Side-chain swaps in a minibinder against Spt5

The starting design was a 92-residue minibinder, modelled with one of its strands lying alongside a strand of its target, the transcription elongation factor Spt5 from the TACK group of archaea.

Target sequence: MVFFALRVSSGQELSAVRILKARAESLGIPVKSMVFIPRMKGYLFIEADRAHDVSRLVRGVSRVKMLQTDPISFDEIKSMIIKEPEKIVVKAGDIVKIIKGNFKGYQARVLSVVESEKGVTLNLELVGLGKPWEIRLPLEHVRLAESKEVEE

Starting binder sequence: MTFEEAKELLERHNEEYGEEIGQEFYFKEEEDGLYFIDESEKETIKSKVLELKEEEDYVSLIVKDEDGIWEEINIMIINGDLAIAVKPIKDQ

The two are predicted to dock like this:
């Protein structure tokens, strides 16, 4: 299973798919699938057997360019999606940034992690407020800003 | 993946990344049926859902686009992220 990476205009990945699909049918070009990952803006991956076919598919299409003629594997696509650890793992001492709620934009130190059937909740101490302000937020409302050493 | 799980995946994606990416995906029920919507500042693409199959790791949609052309859209997860695969439909 091999793919060819295209550069497309950000936010227009699906409209590009529609254009390329119509061209593939019109020109008789065999395309197996077109995959895009919304967080990986401006990229489209064409599953096809030959780079020549992909080159013909995109020739003359405004704002769509073939990045390279070398095919990439599905595993290479997966590795191009750089993500945080599969487990959202935070521990006491870590610094997180609050991304939702009244304290959005603040940083906080993790005091403790509470796991329950409903999910993971963090006890946090806000940083930069001049006095210790403790709050409790779901893990989904923060992202890791840096990992603090727990030893001194 | 069930249809409800796919809806939740899209909602979570939109909530977490919709503003950053400038693009949202969702299902919309209208009087004439179910639609899969790709919405951005530049355009909105509506695809009428003709068939839906719940597969183990993804939801497969047979849709009809605005030009009347049929295609298969698979809603899936790659490394924790939403991914959308579009497959041309060949004859049965």
């Amino acid at each position: 299973m091999v793919f060819f990476a295209l550069r497309v205009s950000s936010g227009q990945e699906l409209s590009a798919v529609r254009i390329l699909k119509a061209r593939a049918e019109s020109l008789g070009i065999p395309v197996k699938s077109m995959v895009f990952i919304p967080r990986m803006k401006g990229y489209l991956f064409i599953e096809a057997d030959r780079a020549h076919d992909v080159s013909r598919l995109v020739r003359g299409v405004s704002r769509v360019k073939m990045l390279q003629t070398d095919p990439i594997s599905f595993d290479e696509i997966k590795s191009m999606i750089i993500k945080e650890p599969e487990k959202i793992v935070v521990k006491a001492g870590d610094i997180v940034k609050i991304i939702k709620g009244n304290f959005k934009g603040y940083q906080a130190r993790v005091l403790s992690v509470v796991e329950s059937e409903k999910g993971v909740t963090l006890n946090l101490e806000l940083v930069g407020l001049g006095k210790p302000w403790e709050i409790r937020l779901p893990l989904e409302h923060v992202r890791l800003a840096e990992s603090k050493e727990v030893e001194e | 993946m069930t249809f409800e799980e796919a809806k939740e995946l899209l909602e979570r994606h939109n909530e977490e990344y919709g503003e950053e990416i400038g693009q949202e995906f969702y299902f919309k029920e209208e009087e004439d049926g179910l639609y899969f919507i790709d919405e951005s500042e530049k355009e909105t693409i509506k695809s009428k859902v003709l068939e839906l199959k719940e597969e183990e790791d993804y939801v497969s949609l047979i849709v009809k686009d605005e030009d009347g052309i049929w295609e298969e859209i698979n809603i899936m997860i790659i490394n924790g992220d939403l991914a959308i695969a579009v497959k041309p439909i060949k004859d049965q």

Every complex described here was a computed model, and every binding outcome was predicted from such models rather than measured.

The binder's sixth strand formed the center of the interface, where Ile84 and Val86 made backbone hydrogen bonds with target Phe36 and Met34, respectively. Binder His13, Tyr17 and Ile21, all in the first helix, covered a target loop containing Pro38, Arg39 and Lys41. Along a nearby target helix, binder Ile45 rested on Leu14 and Ser15, while binder Asp67 and Glu71 formed salt bridges with Arg18 and Lys21. Binder Ile78 reached another part of the target, at Phe74, Lys78 and Ile81. Each round altered the working design, meaning the best one so far, and was judged against it.

Round 1 tried D65H in the binder's fourth strand, and predicted binding was essentially unchanged. Asp65 had only grazed target Arg18 and Lys21, whereas histidine lay against Arg18 and hydrogen bonded to it. Meanwhile, binder Ile45 lost its contact with target Leu14 and Ser15, so the gain and the loss may have cancelled. The starting sequence remained the working design.

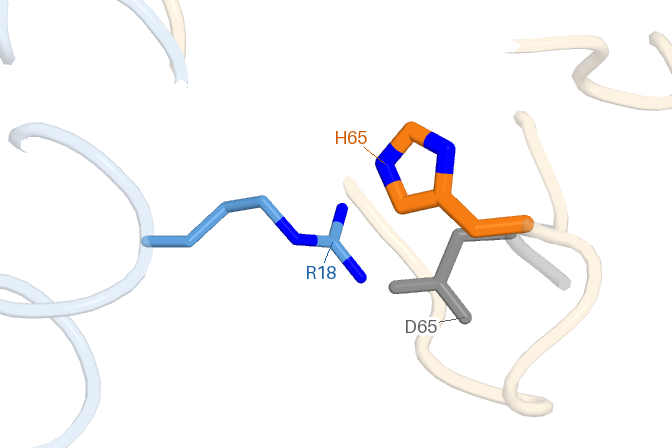
D65H beside target Arg18, with the old side chain in gray, the new one in orange and the target residue in blue. Here and below, any dashes link polar atoms that lie close in one sampled model; only those that persist from model to model count as bonds in the text.

Round 2 placed I84P in the sixth strand, and the variant scored below the working design. Ile84 had met target Phe36 through both packing and a backbone hydrogen bond. With proline, the binder could not be placed reliably, leaving no new contacts to read. Proline lacks an amide hydrogen and restricts the backbone, so it plausibly disrupted the strand pairing. Ile84 was kept.

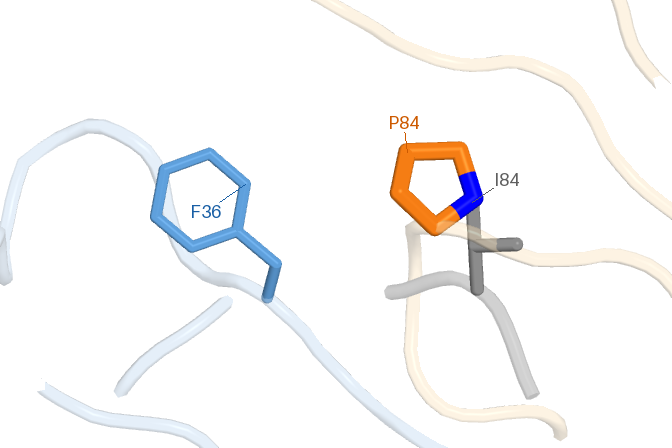
I84P shown with target Phe36.

In round 3, I21K in the first helix was predicted to be tolerated. Isoleucine had touched target Pro38, Arg39 and Lys41, and lysine retained only the contact with Lys41. That this made little difference suggests that the wider reach of Ile21 was not essential. With no advantage in sight, the swap was not carried forward.

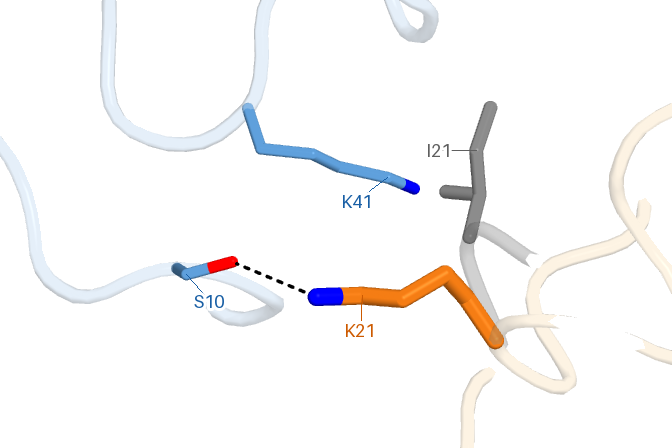
I21K shown with target Ser10 and Lys41.

Round 4 combined E19D+A85V, and predicted binding was improved. Position 19, in the first helix, had no lasting contact with the target as either glutamate or aspartate. In the sixth strand, Ala85 had scarcely reached target Met34 and Val35, but valine settled against Val35. Binder Ser40 also gained a hydrogen bond to the backbone of target Gly11, and binder Ile84 came against target Leu14.

Valine favors strands and offers more nonpolar surface than alanine, which suits a hydrophobic partner such as Val35. Neither swap was tested alone, however, so the gain belonged to the pair. Both entered the working design.

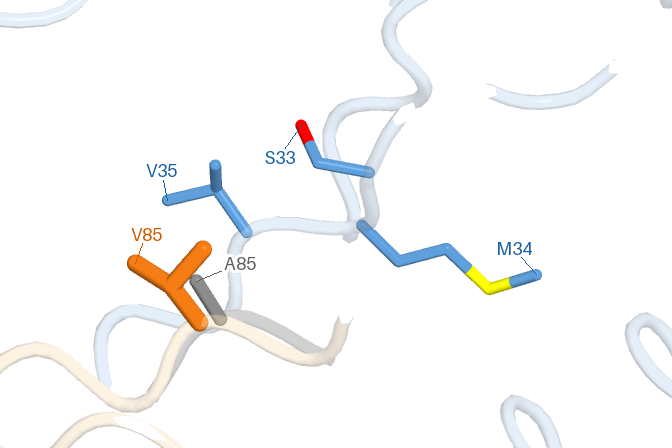
A85V shown with target Ser33, Met34 and Val35.

Round 5 introduced A83F, also in the sixth strand, and it was predicted to be advantageous. Alanine had made only glancing contact with target Phe36, Ile37 and Pro38. The phenylalanine ring reached target Val35, Ile37, Phe74 and Ile81, a hydrophobic patch that a methyl group was presumably too small to cover. Burying that surface appears to have outweighed the loss of the hydrogen bond from binder Asn79 to the backbone of target Lys78, and of the contact between binder Ile84 and target Leu14. Phe83 was carried forward.

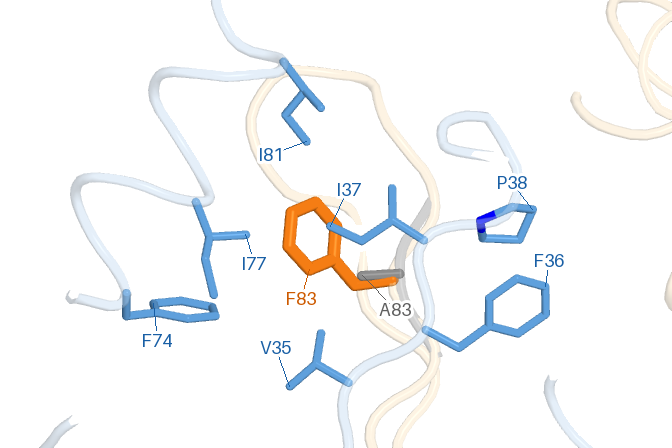
A83F shown with target residues including Val35, Ile37, Phe74 and Ile81.

With Y17K in round 6, predicted binding was sharply reduced. Tyr17, in the first helix, had leaned on target Arg39 and hydrogen bonded to it. Lysine did neither, and it put a positive charge near target Lys41. Binder Ile21 also lost contact with target Pro38. Gains elsewhere, including salt bridges from binder Asp65 and Glu71 to target Lys21, did not compensate. The likely cost was the missing aromatic side chain together with repulsion from a basic loop, and Tyr17 stayed.

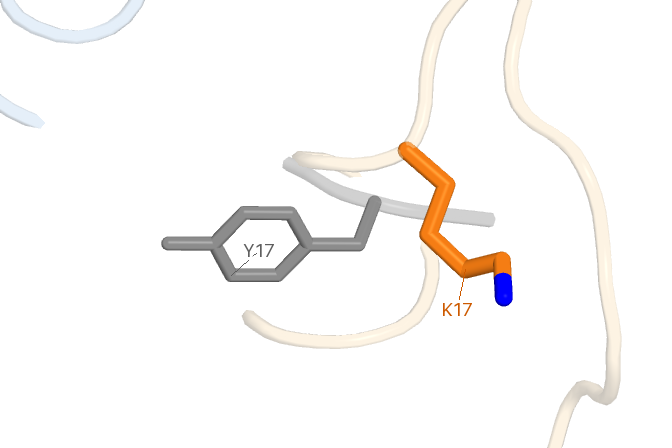
Y17K, with no target residue near enough to be drawn.

Round 7 made the swap E71L in the fifth strand, and the result scored far above the working design. Glu71 had begun with a salt bridge to target Lys21, but in the current model it merely rested against that residue. Leucine kept this contact and added target Val17. Around it, binder Asp67 formed a salt bridge with target Arg18, binder Ile69 met the same arginine, and binder Pro88 met target Lys21. Hydrogen bonds from binder Lys46 and Ser47 to Arg18 were lost.

Lysine carries its charge at the end of a long hydrocarbon chain, so target Lys21 and Val17 together probably offered a surface better suited to leucine than to an acid. A charged target residue does not always call for an oppositely charged partner. Leu71 joined the working design.

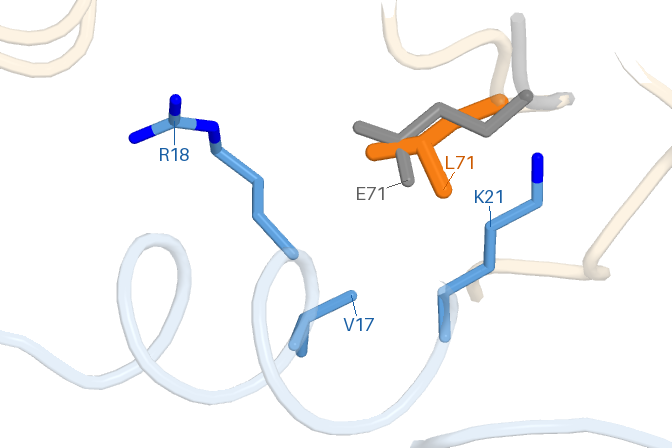
E71L shown with target Val17, Arg18 and Lys21.

Round 8 tested F83K, which was predicted to be severely damaging. Where the ring had covered target Val35, Ile37, Phe74 and Ile81, lysine found no stable contact, and the binder adopted a different pose. Burying a charge among nonpolar residues is costly, which could explain why a long side chain alone was not enough here. The swap was discarded.

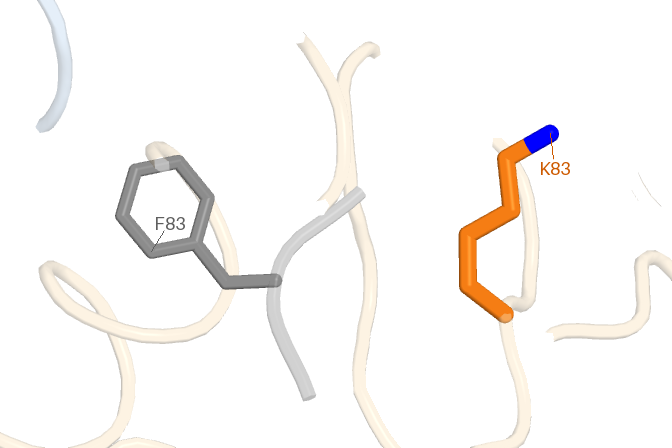
F83K, with no target residue within drawing distance.

Round 9 tested F83W at the same position, and predicted binding was improved. Tryptophan preserved the contacts with target Val35, Ile37, Phe74 and Ile81 and extended to Ile77 and Lys78. Taken together, alanine, phenylalanine, lysine and tryptophan suggested that this site rewarded a broad, largely nonpolar side chain, with the larger ring system covering the patch more fully. Trp83 became part of the working design.

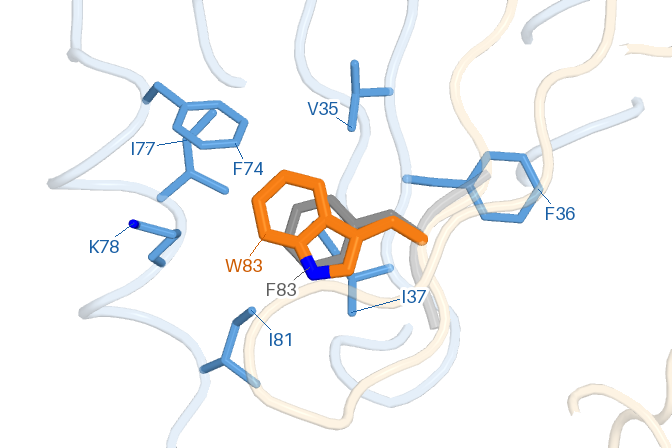
F83W shown with target Val35, Phe36, Ile37, Phe74, Ile77, Lys78 and Ile81.

In round 10, D19W in the first helix scored below the working design. Asp19 had no consistent partner on the target, while tryptophan reached target Ile99, outside the main site. At the same time, binder Glu43 lost its hydrogen bond and packing with target Gln12. These contacts do not establish the cause, but an added hydrophobic contact was evidently no guarantee of a gain. Asp19 was retained.

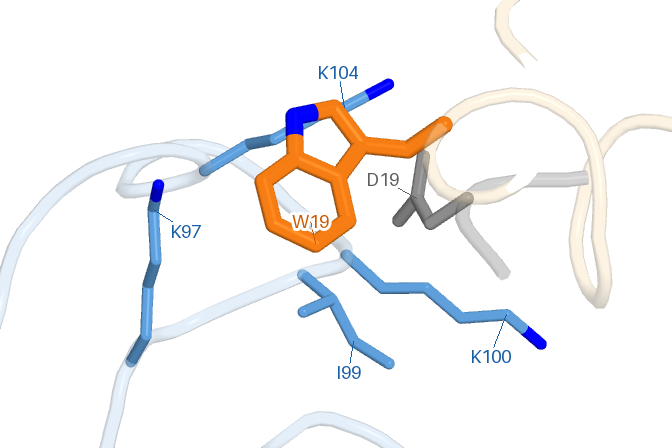
D19W shown with target Lys97, Ile99, Lys100 and Lys104.

Round 11 made the neighboring swap E20D, leaving predicted binding about the same. Both glutamate and aspartate only brushed target Lys41. Shortening a peripheral side chain while keeping its charge apparently changed little that the target could sense, and the working design kept Glu20.

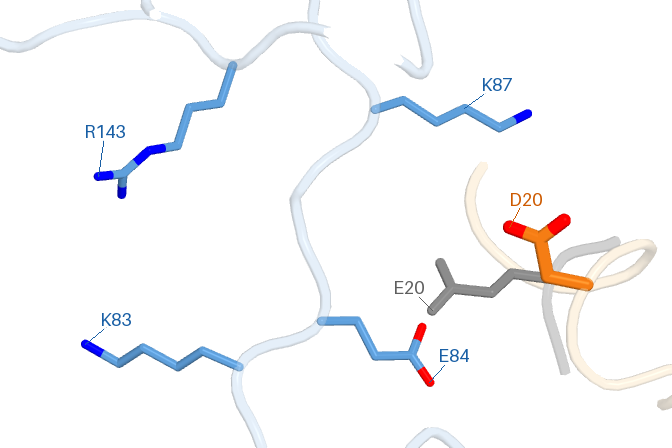
E20D shown with target Lys83, Glu84, Lys87 and Arg143.

Round 12 brought E43S to a binder loop, where it was predicted to be tolerated. Glutamate had both hydrogen bonded to target Gln12 and lain against it. The shorter serine kept a hydrogen bond but gave up the packing, and binder Lys42 lost its bond to the backbone of target Ser10. Neither the length nor the charge of Glu43 seemed necessary, though the swap offered no gain and was not adopted.

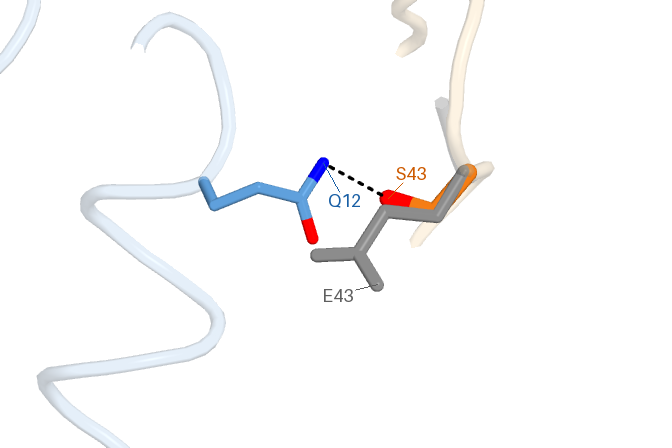
E43S shown with target Gln12.

E43H followed in round 13 and scored about level with the working design. Histidine also hydrogen bonded to target Gln12 without the packing that glutamate had supplied, while binder Lys42 lost its contacts with target Ser10 and Gln12. Quite different polar side chains thus served similarly, perhaps because a glutamine amide can both donate and accept hydrogen bonds. Glu43 again stayed.

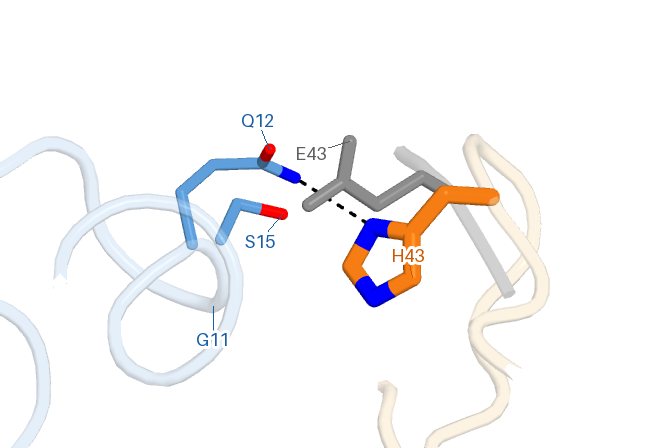
E43H shown with target Gly11, Gln12 and Ser15.

Round 14 put V85D into the sixth strand, and predicted binding was greatly reduced. Valine had sat against target Val35, but aspartate held no steady contact and the binder's pose changed. Aspartate is a poor strand former and is costly to remove from water, and either property could have hurt at a position between the residues that paired with the target's backbone. Val85 was kept.

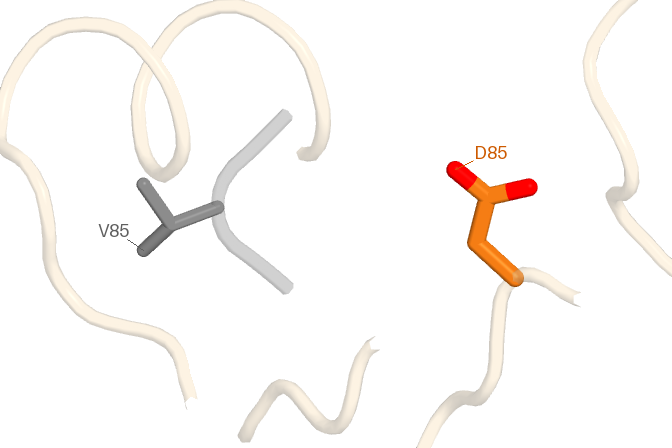
V85D, with no target residue close enough to appear.

In round 15, H13S in the first helix was predicted to be damaging. His13 by then made only faint contact with target Pro38 and Arg39, and serine made none that lasted. Binder Lys42 lost its hydrogen bond to target Ser10, and binder Glu43 let go of target Gln12. In exchange, the backbone of binder Glu20 bonded to target Lys41, and binder Phe25 met target Leu14. The small local change does not readily explain the outcome, so the effect may have been indirect. His13 remained.

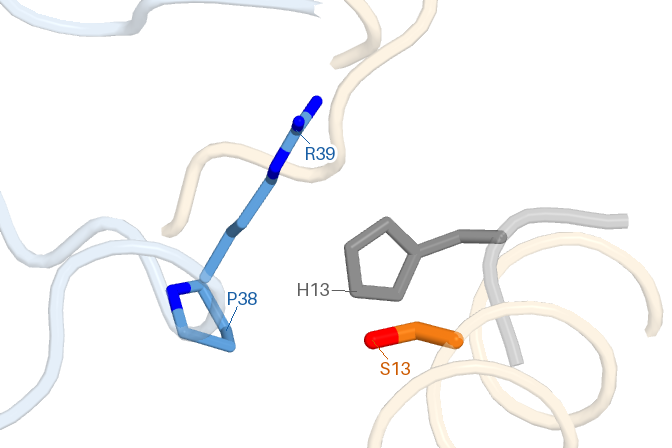
H13S shown with target Pro38 and Arg39.

Round 16 tried Y17D, and predicted binding was reduced. Aspartate exchanged the tyrosine's packing against target Arg39 for a salt bridge with target Lys41. Binder His13 gained contact with target Pro38, while binder Glu43 lost its hold on target Gln12. The penalty was milder than that of lysine in an earlier working design, as might be expected beside a basic loop. Both charges nevertheless fell short of tyrosine, suggesting that its ring mattered more than charge pairing. The swap was left out.

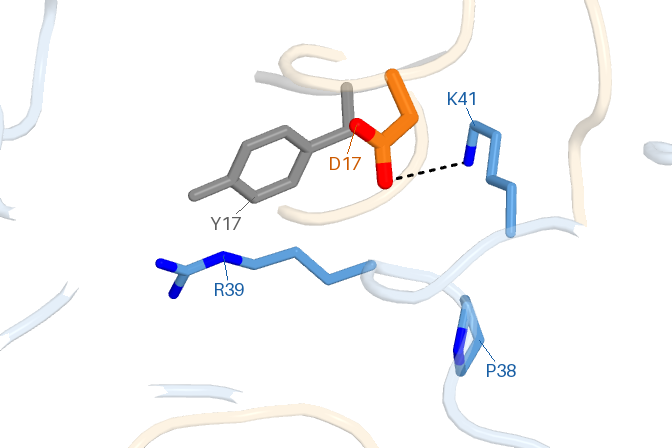
Y17D shown with target Pro38, Arg39 and Lys41.

The best design overall was the one reached in round 9, which differed from the start by E19D+E71L+A83W+A85V. It scored far above the starting design, and its interface was predicted with confidence.

Final binder sequence: MTFEEAKELLERHNEEYGDEIGQEFYFKEEEDGLYFIDESEKETIKSKVLELKEEEDYVSLIVKDEDGIWLEINIMIINGDLWIVVKPIKDQ

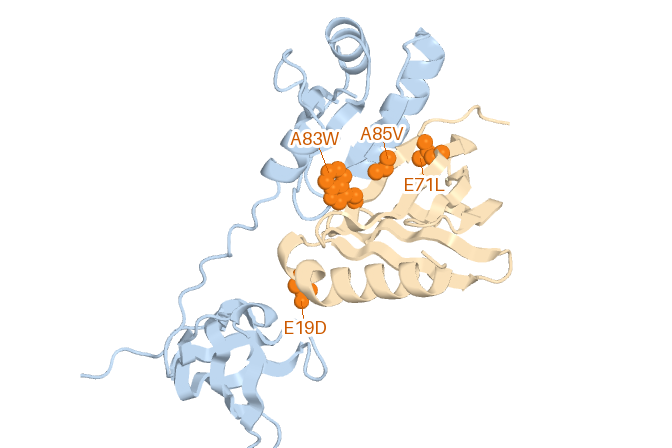
The whole final complex, with the target in pale blue, the binder in pale orange and the side chains that differ from the start as orange spheres.

Against this target, the predictions favored a paired strand with hydrophobic side chains fitted around it. Binder Ile84 and Val86 supplied the backbone bonds to target Phe36 and Met34. Position 83 did best with a large aromatic, tryptophan above all, spanning the target patch around Val35, Ile37, Phe74 and Ile81. Position 85 suited valine against target Val35, and position 71 preferred leucine to glutamate against target Val17 and Lys21. Around this core, the favored design kept Tyr17 against target Arg39, retained His13, and used Asp65, Asp67 and Asp81 for salt bridges to the target's Arg18 and Arg39.

The swaps tried at binder positions 20, 21, 43 and 65 made little predicted difference. What the predictions disfavored was proline at 84, lysine at 83 or aspartate at 85 facing the nonpolar patch, either charge in place of Tyr17, serine at 13, and a bulky tryptophan at 19.